# Designing a minibinder against a DUF3168 domain-containing protein

An aspartate projects from a helix of the target, a DUF3168 domain-containing protein from Actinomycetaceae, and meets lysines on an 86-residue helical minibinder. A structure prediction model supplies every structure and outcome here, so nothing is measured.

Target: MTTSDVAVIKALGGVLGVPVFGEVPGDRPKRFVTVERVAGKCGRIIDKPTFAIQAWAESKAEASKLAQEAADAFNDLPATVAQLGAADVVSIYSFPDPESRSARYQLTANAVFIKNNLPLKGEEDG

Starting binder: SEESAAEEFARLKREVILEIYELAERYFPPEVARRFRELYREGRYFEMPRLIMEYKPRFPAFSREFREVKARILKEKLLAMLERYE

This is the structural model for those sequences.
């Protein structure tokens, strides 16, 4: 069984042209995305997480562009990712890191995730 | 039940995937549509998001109908499912 954050990290990593992590890595790439669960009701069958997804880059313009790409990718994931039933980015905003020069945008994003599902064909590791 | 929820969810997901494949056949150039056909026939649905992100911005009609498929199947039908299983 895959948790919702792991599923989102894997799926975004397959689509975005930058690394995607579950936490800010010690050695930060110049451009990357993080996915952290920050809220949401986890029921017995259905998990409804809220994620903070952060797009990090060397400039505000680059971070904003990466955030838009991450939002588009996230919104499309339920179409083909087995355990995701819905995905909706509800806000995108500038969220600079006060300690570094790295520019950062944050998405607040909701999803619906089924905890025990029948596999779709082709999701053998799923 | 848990089995009923999983079955309904899987059915909804298969419905979305079929509609995406049909949209690709309708709106994408033959070369691109063949790539989607290969993925669909082989059940490699997890690989479709990369292609969708690559081609969706270039084909506005696909983008419009794709958004409508998501709204109809995922938002509306899934919300009804959630209320029965929460």
């Amino acid at each position: 069984m895959t948790t919702s954050d792991v599923a989102v990290i894997k799926a975004l990593g397959g689509v975005l042209g930058v690394p995607v992590f579950g936490e800010v890595p010690g050695d930060r790439p110049k451009r990357f995305v993080t996915v952290e669960r920050v809220a949401g009701k986890c029921g017995r069958i259905i998990d409804k997480p809220t994620f903070a997804i952060q797009a990090w880059a060397e400039s505000k313009a680059e971070a904003s562009k990466l955030a838009q790409e991450a939002a588009d990718a996230f919104n499309d994931l339920p179409a083909t990712v087995a355990q995701l039933g819905a995905a909706d980015v509800v806000s995108i905003y500038s969220f600079p890191d006060p300690e570094s020069r790295s520019a950062r945008y944050q998405l607040t994003a909701n999803a619906v995730f089924i905890k025990n599902n029948l596999p779709l064909k082709g999701e053998e590791d799923g | 039940s848990e089995e009923s929820a999983a079955e309904e969810f899987a059915r909804l997901k298969r419905e979305v995937i079929l509609e995406i494949y049909e949209l690709a056949e309708r709106y994408f150039p033959p070369e691109v549509a063949r790539r989607f056909r290969e993925l669909y026939r082989e059940g490699r649905y997890f690989e479709m998001p990369r292609l969708i992100m690559e081609y969706k911005p270039r084909f506005p009609a696909f983008s419009r109908e794709f958004r409508e498929v998501k709204a109809r199947i995922l938002k509306e039908k899934l919300l009804a499912m959630l209320e029965r299983y929460e």

Each mutant is compared with the parent, the best design so far. Mutated residues belong to the binder, and the residues they contact belong to the target.

## Mutant 1

Q: Tyr45 touches Leu120, and Pro49 touches Thr80. Is Tyr45 to Lys with Pro49 to Leu an improvement or a regression?

A: A large predicted improvement, and both carry forward. Lys45 lies against Thr80, while Leu49 reaches Val15, Asp76 and Leu77. Leucine probably fills this partly hydrophobic patch better and steadies its own helix, though neither mutation is tested alone.

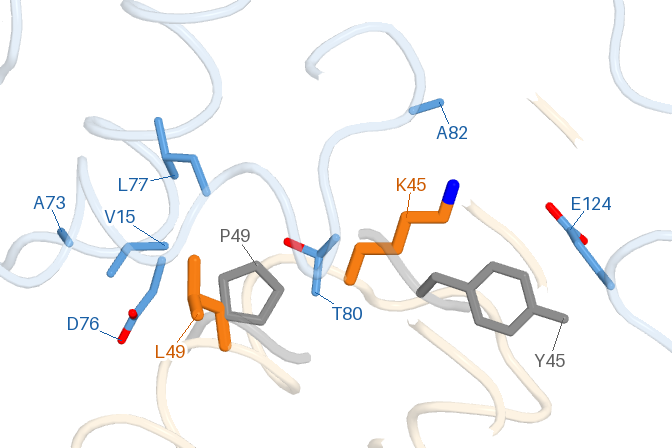
Pro49 to Leu and Tyr45 to Lys near Val15, Asp76, Leu77 and Thr80, with old side chains gray, new ones orange and target residues blue. These views use one predicted model apiece and draw its polar contacts as dashes; some don't hold up in repeat predictions, and the text doesn't count them.

## Mutant 2

Q: Ala6 touches Leu118, Ala10 grazes it, Phe9 covers Gln83 through Gly85 and Ile114, and Met53 meets Val15, Asp72 and Ala73. Which way do Ala6 to Leu, Phe9 to Tyr, Ala10 to Val and Met53 to Leu push binding?

A: Upward, in the prediction, and all four join the parent. Tyr9 hydrogen-bonds to the backbone of Ala82 and Gly85, Val10 meets Leu118 and Pro119, and Leu53 rests on Asp72, Ala73 and Asp76. Leu6 makes only glancing contacts. Added nonpolar contact and hydrogen bonding may both contribute.

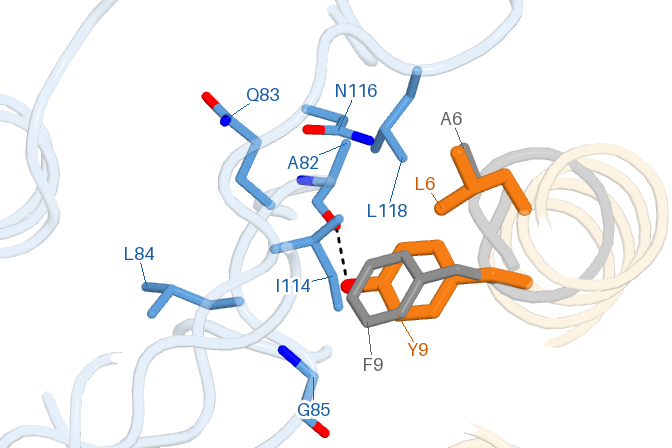
Phe9 to Tyr and Ala6 to Leu near Ala82, Gly85, Ile114 and Leu118.

## Mutant 3

Q: Lys13 hydrogen-bonds to the backbone of Pro78, Val81 and Leu84, and Ile20 touches Ala79. Would Lys13 to Tyr with Ile20 to Thr compromise the binder's hold?

A: Yes, the predicted hold weakens. Tyr13 bonds to the backbone from Pro78 through Val81 but misses Leu84, and Thr20 loses Ala79. Lysine's ammonium group probably suits the clustered carbonyls better than a hydroxyl does.

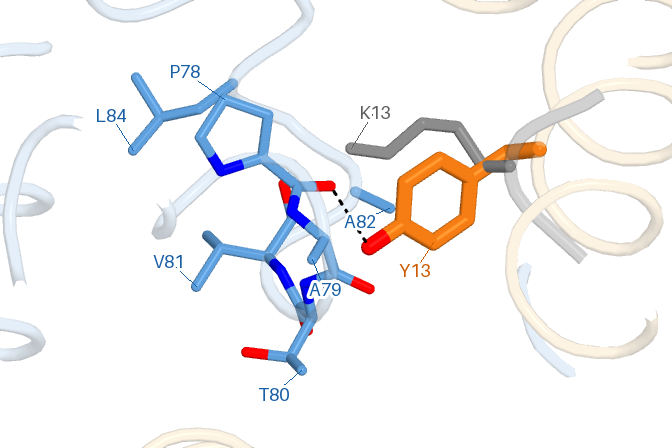
Lys13 to Tyr beside Pro78, Val81, Ala82 and Leu84.

## Mutant 4

Q: Met48 grazes Thr80, and Glu86 forms a salt bridge with the target's Lys48. Would Met48 to Tyr with Glu86 to Lys bind any differently?

A: Yes, far more weakly, the model predicts. Tyr48 settles against Thr80, while Lys86 loses contact. Charge reversal may hurt, but the binder's Glu83 takes over the salt bridge, so the contacts hardly explain so large a drop.

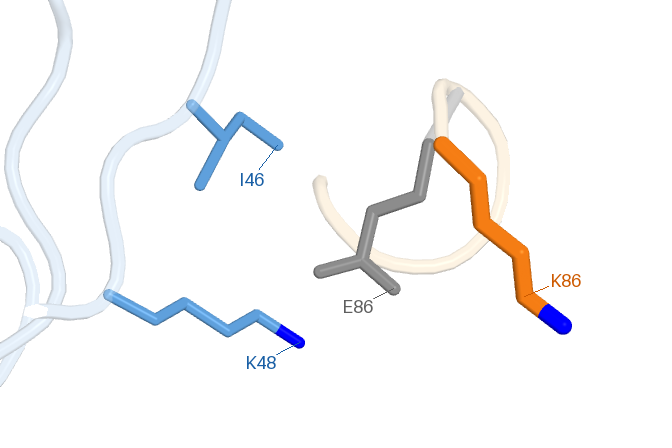
Glu86 to Lys near the target's Ile46 and Lys48.

## Mutant 5

Q: Leu53 rests on Asp72, Ala73 and Asp76, and Lys56 pairs with Asp76. Is Leu53 to Asn with Lys56 to Asp an improvement or a regression?

A: A large predicted regression. Asn53 only skims the target, and the salt bridge from position 56 disappears. The mutant gives up nonpolar contact and puts an acid near Asp76, and both probably count against it.

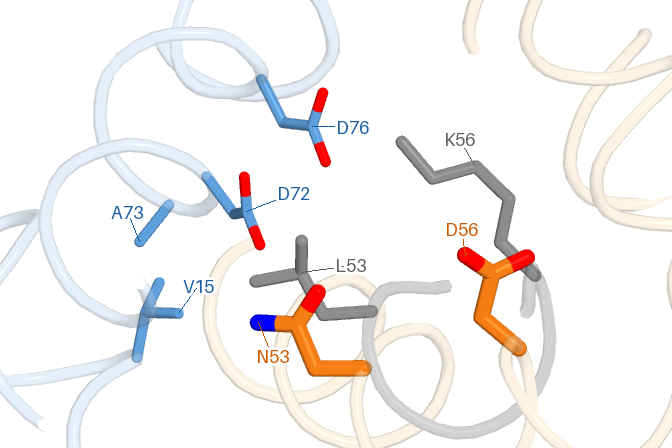
Leu53 to Asn and Lys56 to Asp near Asp72, Ala73 and Asp76.

## Mutant 6

Q: Leu53 and Phe66 both touch Asp76, and Phe66 also meets Ala79. Which way do Leu53 to Gln and Phe66 to Tyr push binding?

A: Downward, as modelled. Both new residues hydrogen-bond to Asp76, but Gln53 loses Ala73 and Tyr66 loses Ala79. The bonds apparently fail to repay the lost hydrophobic contact.

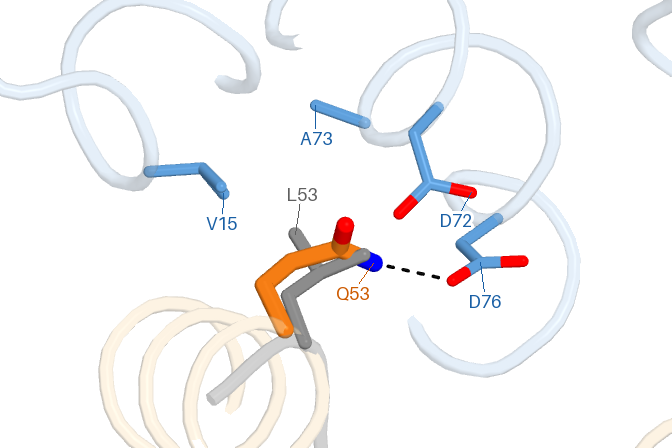
Leu53 to Gln near Asp72, Ala73 and Asp76.

## Mutant 7

Q: Tyr9 bonds to the Ala82 and Gly85 backbone, and Leu49 sits against Val15, Asp76 and Leu77. Would Tyr9 to Phe with Leu49 to Arg compromise the hold?

A: Yes, severely in the prediction, which yields no reliable complex. The starting binder docks with Phe9, so the likelier cause is a long, charged arginine in leucine's hydrophobic spot.

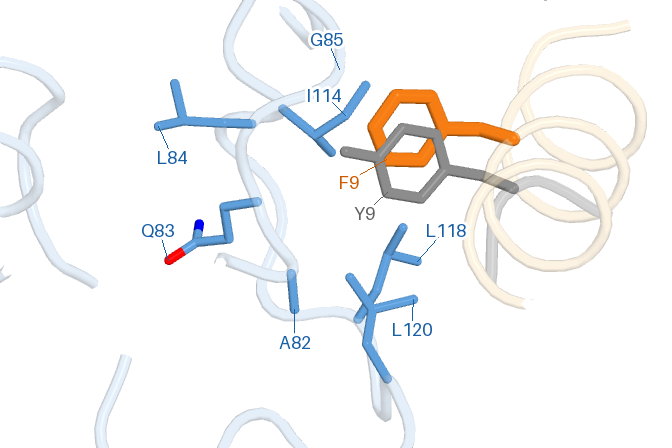
Tyr9 to Phe near Ala82, Gly85, Ile114 and Leu118.

## Mutant 8

Q: Besides its hydrogen bonds, Tyr9 touches Ile114 and Leu118, while Leu79 touches Ala86 and Val112. Would Tyr9 to Val with Leu79 to Trp bind any differently?

A: No, predicted binding is essentially unchanged, and the parent stays. Val9 keeps Ile114 and Leu118, and Trp79 keeps Val112. Tyrosine's hydrogen bonds look dispensable, unless the other mutation compensates.

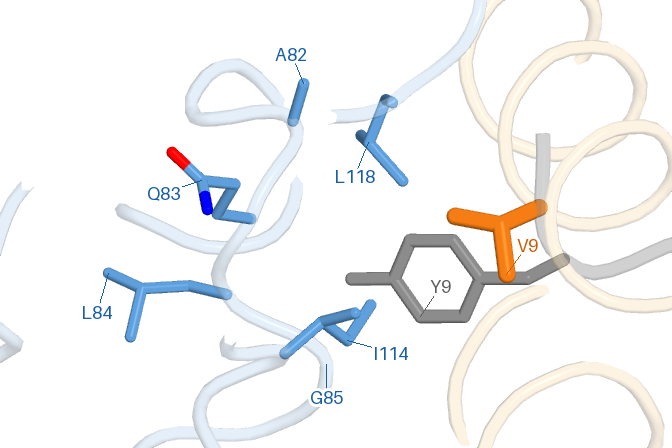
Tyr9 to Val near Gly85, Ile114 and Leu118.

## Mutant 9

Q: Lys56 and Lys70 both form salt bridges with Asp76. Is Lys56 to Arg with Lys70 to Tyr an improvement or a regression?

A: A predicted regression. Arg56 keeps its bridge, while Tyr70 instead bonds to the Asn75 backbone and touches Pro78 and Ala79. Losing a positive charge beside Asp76 is a plausible cause.

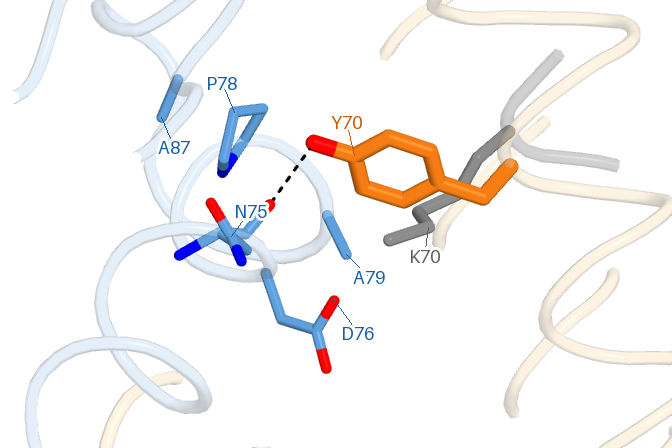
Lys70 to Tyr near Asn75, Asp76, Pro78 and Ala79.

## Mutant 10

Q: Leu74 touches Pro78, and Leu79 touches Ala86 and Val112. Which way do Leu74 to Ser and Leu79 to Val push binding?

A: Nowhere; the prediction stays put, as does the parent. Ser74 loses contact, and Val79 only brushes Ile46 and the target's Lys48. Either these leucines contribute little or new contacts, such as the binder's Lys75 on Val112, compensate.

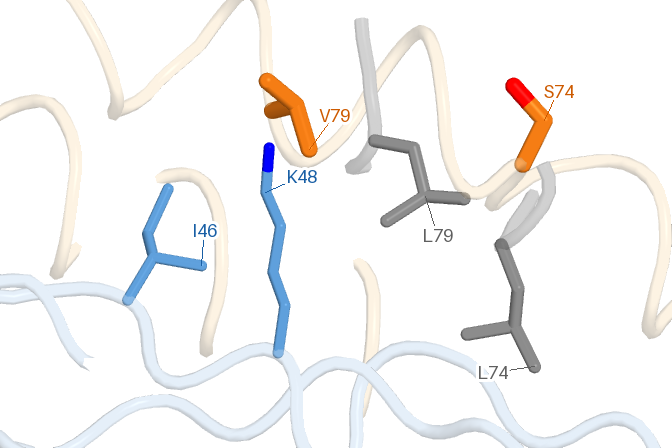
Leu79 to Val and Leu74 to Ser with the target's Ile46 and Lys48, the old binder overlaid on the new pose.

## Mutant 11

Q: Lys13 bonds to the Pro78, Val81 and Leu84 backbone, and Leu49 meets Val15, Asp76 and Leu77. Would Lys13 to Trp with Leu49 to Val compromise the hold?

A: Yes, a weaker hold is expected. Trp13 touches Thr80, Ala82 and Leu120 but makes none of lysine's bonds. Val49 keeps leucine's partners, which points to position 13 as the likelier cause.

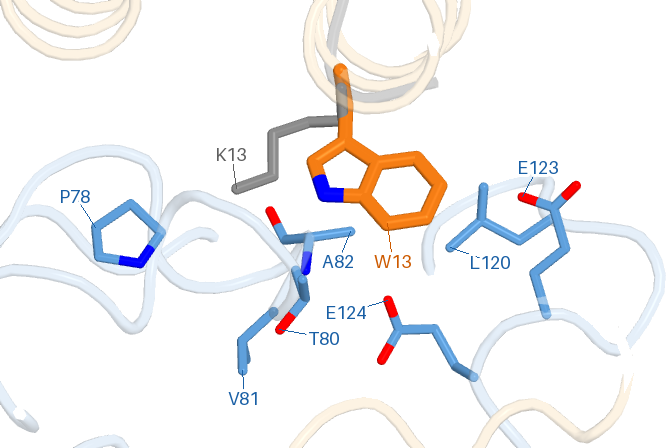
Lys13 to Trp near Thr80, Ala82 and Leu120.

## Mutant 12

Q: Tyr21 has no lasting contact with the target, and Phe46 lies on Lys10, Ala11 and Gly14. Would Tyr21 to Lys with Phe46 to Tyr bind any differently?

A: Yes, more strongly by prediction, and this becomes the parent. Tyr46 adds Val15, and the binder's Arg14 gains Leu120. Lys21 stays clear of the target, so broader ring contact may explain the gain, though an indirect effect of Lys21 is possible.

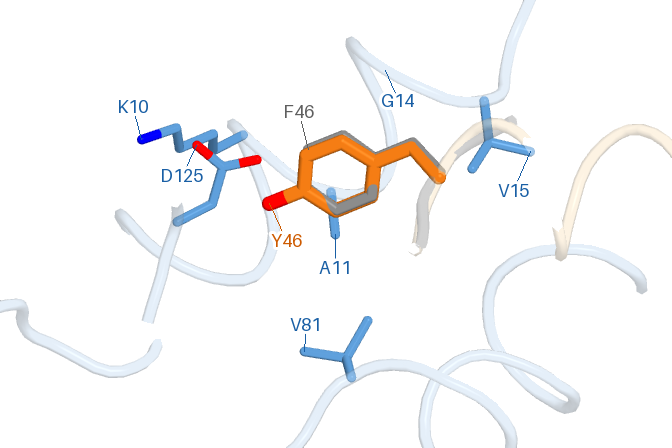
Phe46 to Tyr near Lys10, Ala11, Gly14 and Val15.

## Mutant 13

Q: Tyr9 bonds to Ala82 and Gly85, Arg41 grazes Lys121, Ile52 grazes Asp76 and Thr80, and Leu53 rests on Asp72, Ala73 and Asp76. Are Tyr9 to Phe, Arg41 to Ile, Ile52 to Val and Leu53 to Asn together an improvement or a regression?

A: A large predicted regression. Phe9 lacks the hydrogen bonds, Ile41 loses contact, Val52 skims Asp76, and Asn53 touches only Val15. Blame is uncertain, but every mutant with a polar residue at 53 has fared worse.

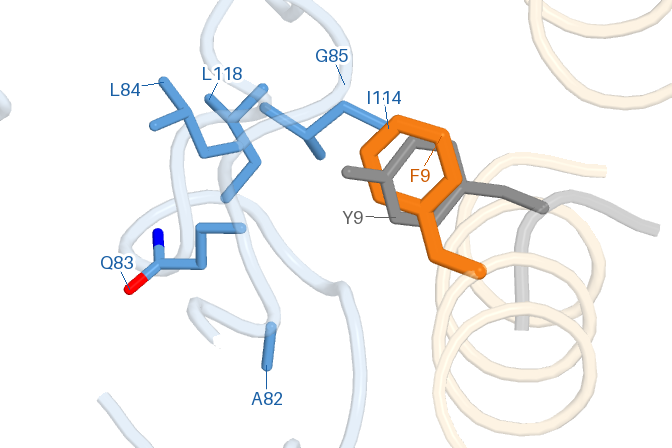
Tyr9 to Phe near Gln83, Gly85 and Ile114.

## Mutant 14

Q: Lys13 bonds to the Pro78, Val81 and Leu84 backbone, Arg14 to that of Pro119, Lys70 pairs with Asp76, and Glu86 now only grazes Ile46. Which way do Lys13 to Gln, Arg14 to His, Lys70 to Arg and Glu86 to Ser push binding?

A: Steeply downward, as computed. Gln13 keeps only the Pro78 bond, His14 and Ser86 lose contact, and Arg70 retains the salt bridge. The lost backbone bonds probably matter most.

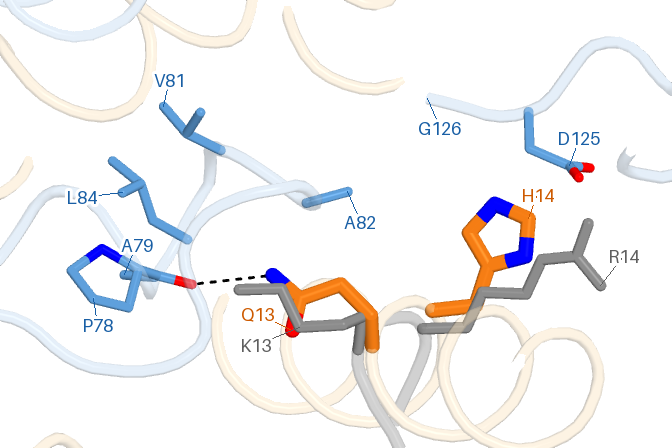
Lys13 to Gln and Arg14 to His, with Pro78, Val81, Ala82 and Leu84.

## Mutant 15

Q: Arg14 holds Pro119 and Leu120, and Leu82 touches Ile46 and Ile114. Would Arg14 to Ile with Leu82 to Val compromise the hold?

A: Yes, the predicted hold weakens greatly, with no trustworthy placement to inspect. Isoleucine cannot make arginine's side-chain hydrogen bonds, and valine may be too short to reach the target's strands.

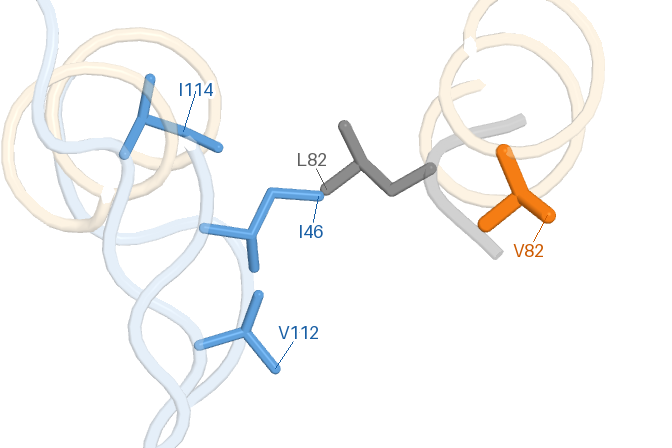
Leu82 to Val near Ile46, Val112 and Ile114, the mutant overlaid on the parent's pose.

## Mutant 16

Q: Ile17 grazes Ala79 and Thr80, and Leu49 meets Val15, Asp76 and Leu77. Would Ile17 to Gly with Leu49 to Ile bind any differently?

A: No, it is predicted to perform on par, so the parent stays. Gly17 still skims Ala79, and Ile49 trades Leu77 for Thr80. A similar aliphatic side chain seems sufficient at 49.

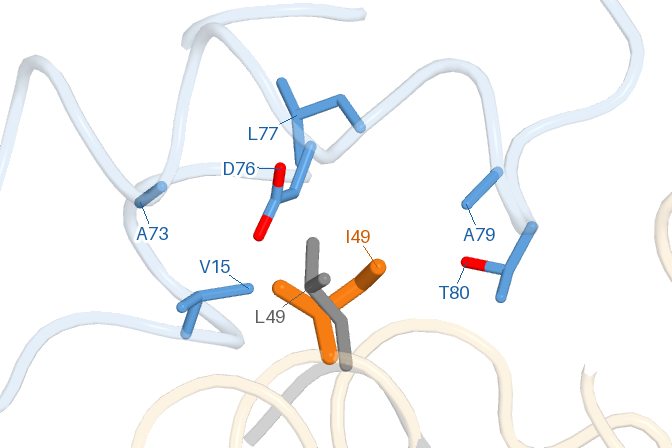
Leu49 to Ile near Val15, Asp76, Leu77 and Thr80.

## Mutant 17

Q: Glu2 pairs with Arg44, Tyr9 bonds to Ala82 and Gly85, Arg14 bonds to Pro119, and Leu79 touches Ala86 and Val112. Are Glu2 to Val, Tyr9 to Trp, Arg14 to Leu and Leu79 to Lys together an improvement or a regression?

A: A large predicted regression, without a dependable complex. Lost polar bonds, a bulky Trp9 and a charge beside Val112 could each contribute.

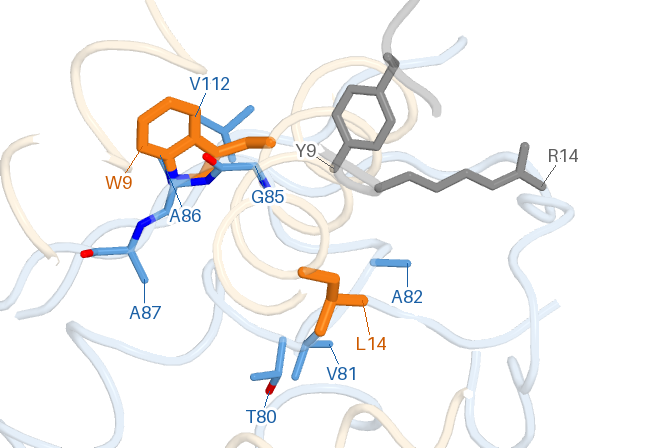
Tyr9 to Trp and Arg14 to Leu with Val81, Ala82 and Gly85, the mutant overlaid on the parent's pose.

## What the target wants

The best design is mutant 12, which also carries the mutations of mutants 1 and 2. It has a confidently modelled interface and is predicted to bind far better than the starting binder.

Final binder: SEESALEEYVRLKREVILEIKELAERYFPPEVARRFRELYREGRKYEMLRLILEYKPRFPAFSREFREVKARILKEKLLAMLERYE

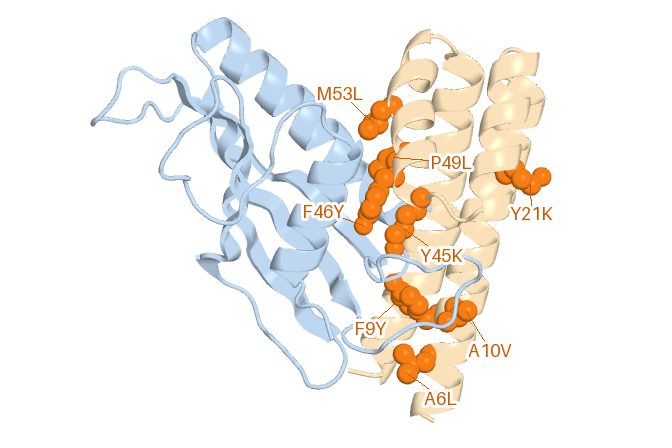
The final complex, with the target pale blue, the binder pale orange and side chains that differ from the start as orange spheres.

Because mutations always come in groups, preferences at single positions are inferences. The predictions favor aliphatic residues against the target's helices, with leucine or isoleucine at binder position 49 and leucine at 53, alongside Tyr46 and Phe66. They favor positive charges at 56 and 70 around the target's Asp76, and the binder's Lys13 and Arg14 for bonding to loop backbones. Tyr9, Val10 and Leu82 cover the hydrophobic surface around the target's Ile114 and Leu118, though valine can serve at 9. Binder positions 17, 74 and 79 look more forgiving.

The predictions argue against arginine at 49, polar residues at 53, an acid at 56, and replacing Lys13 or Arg14 with neutral side chains.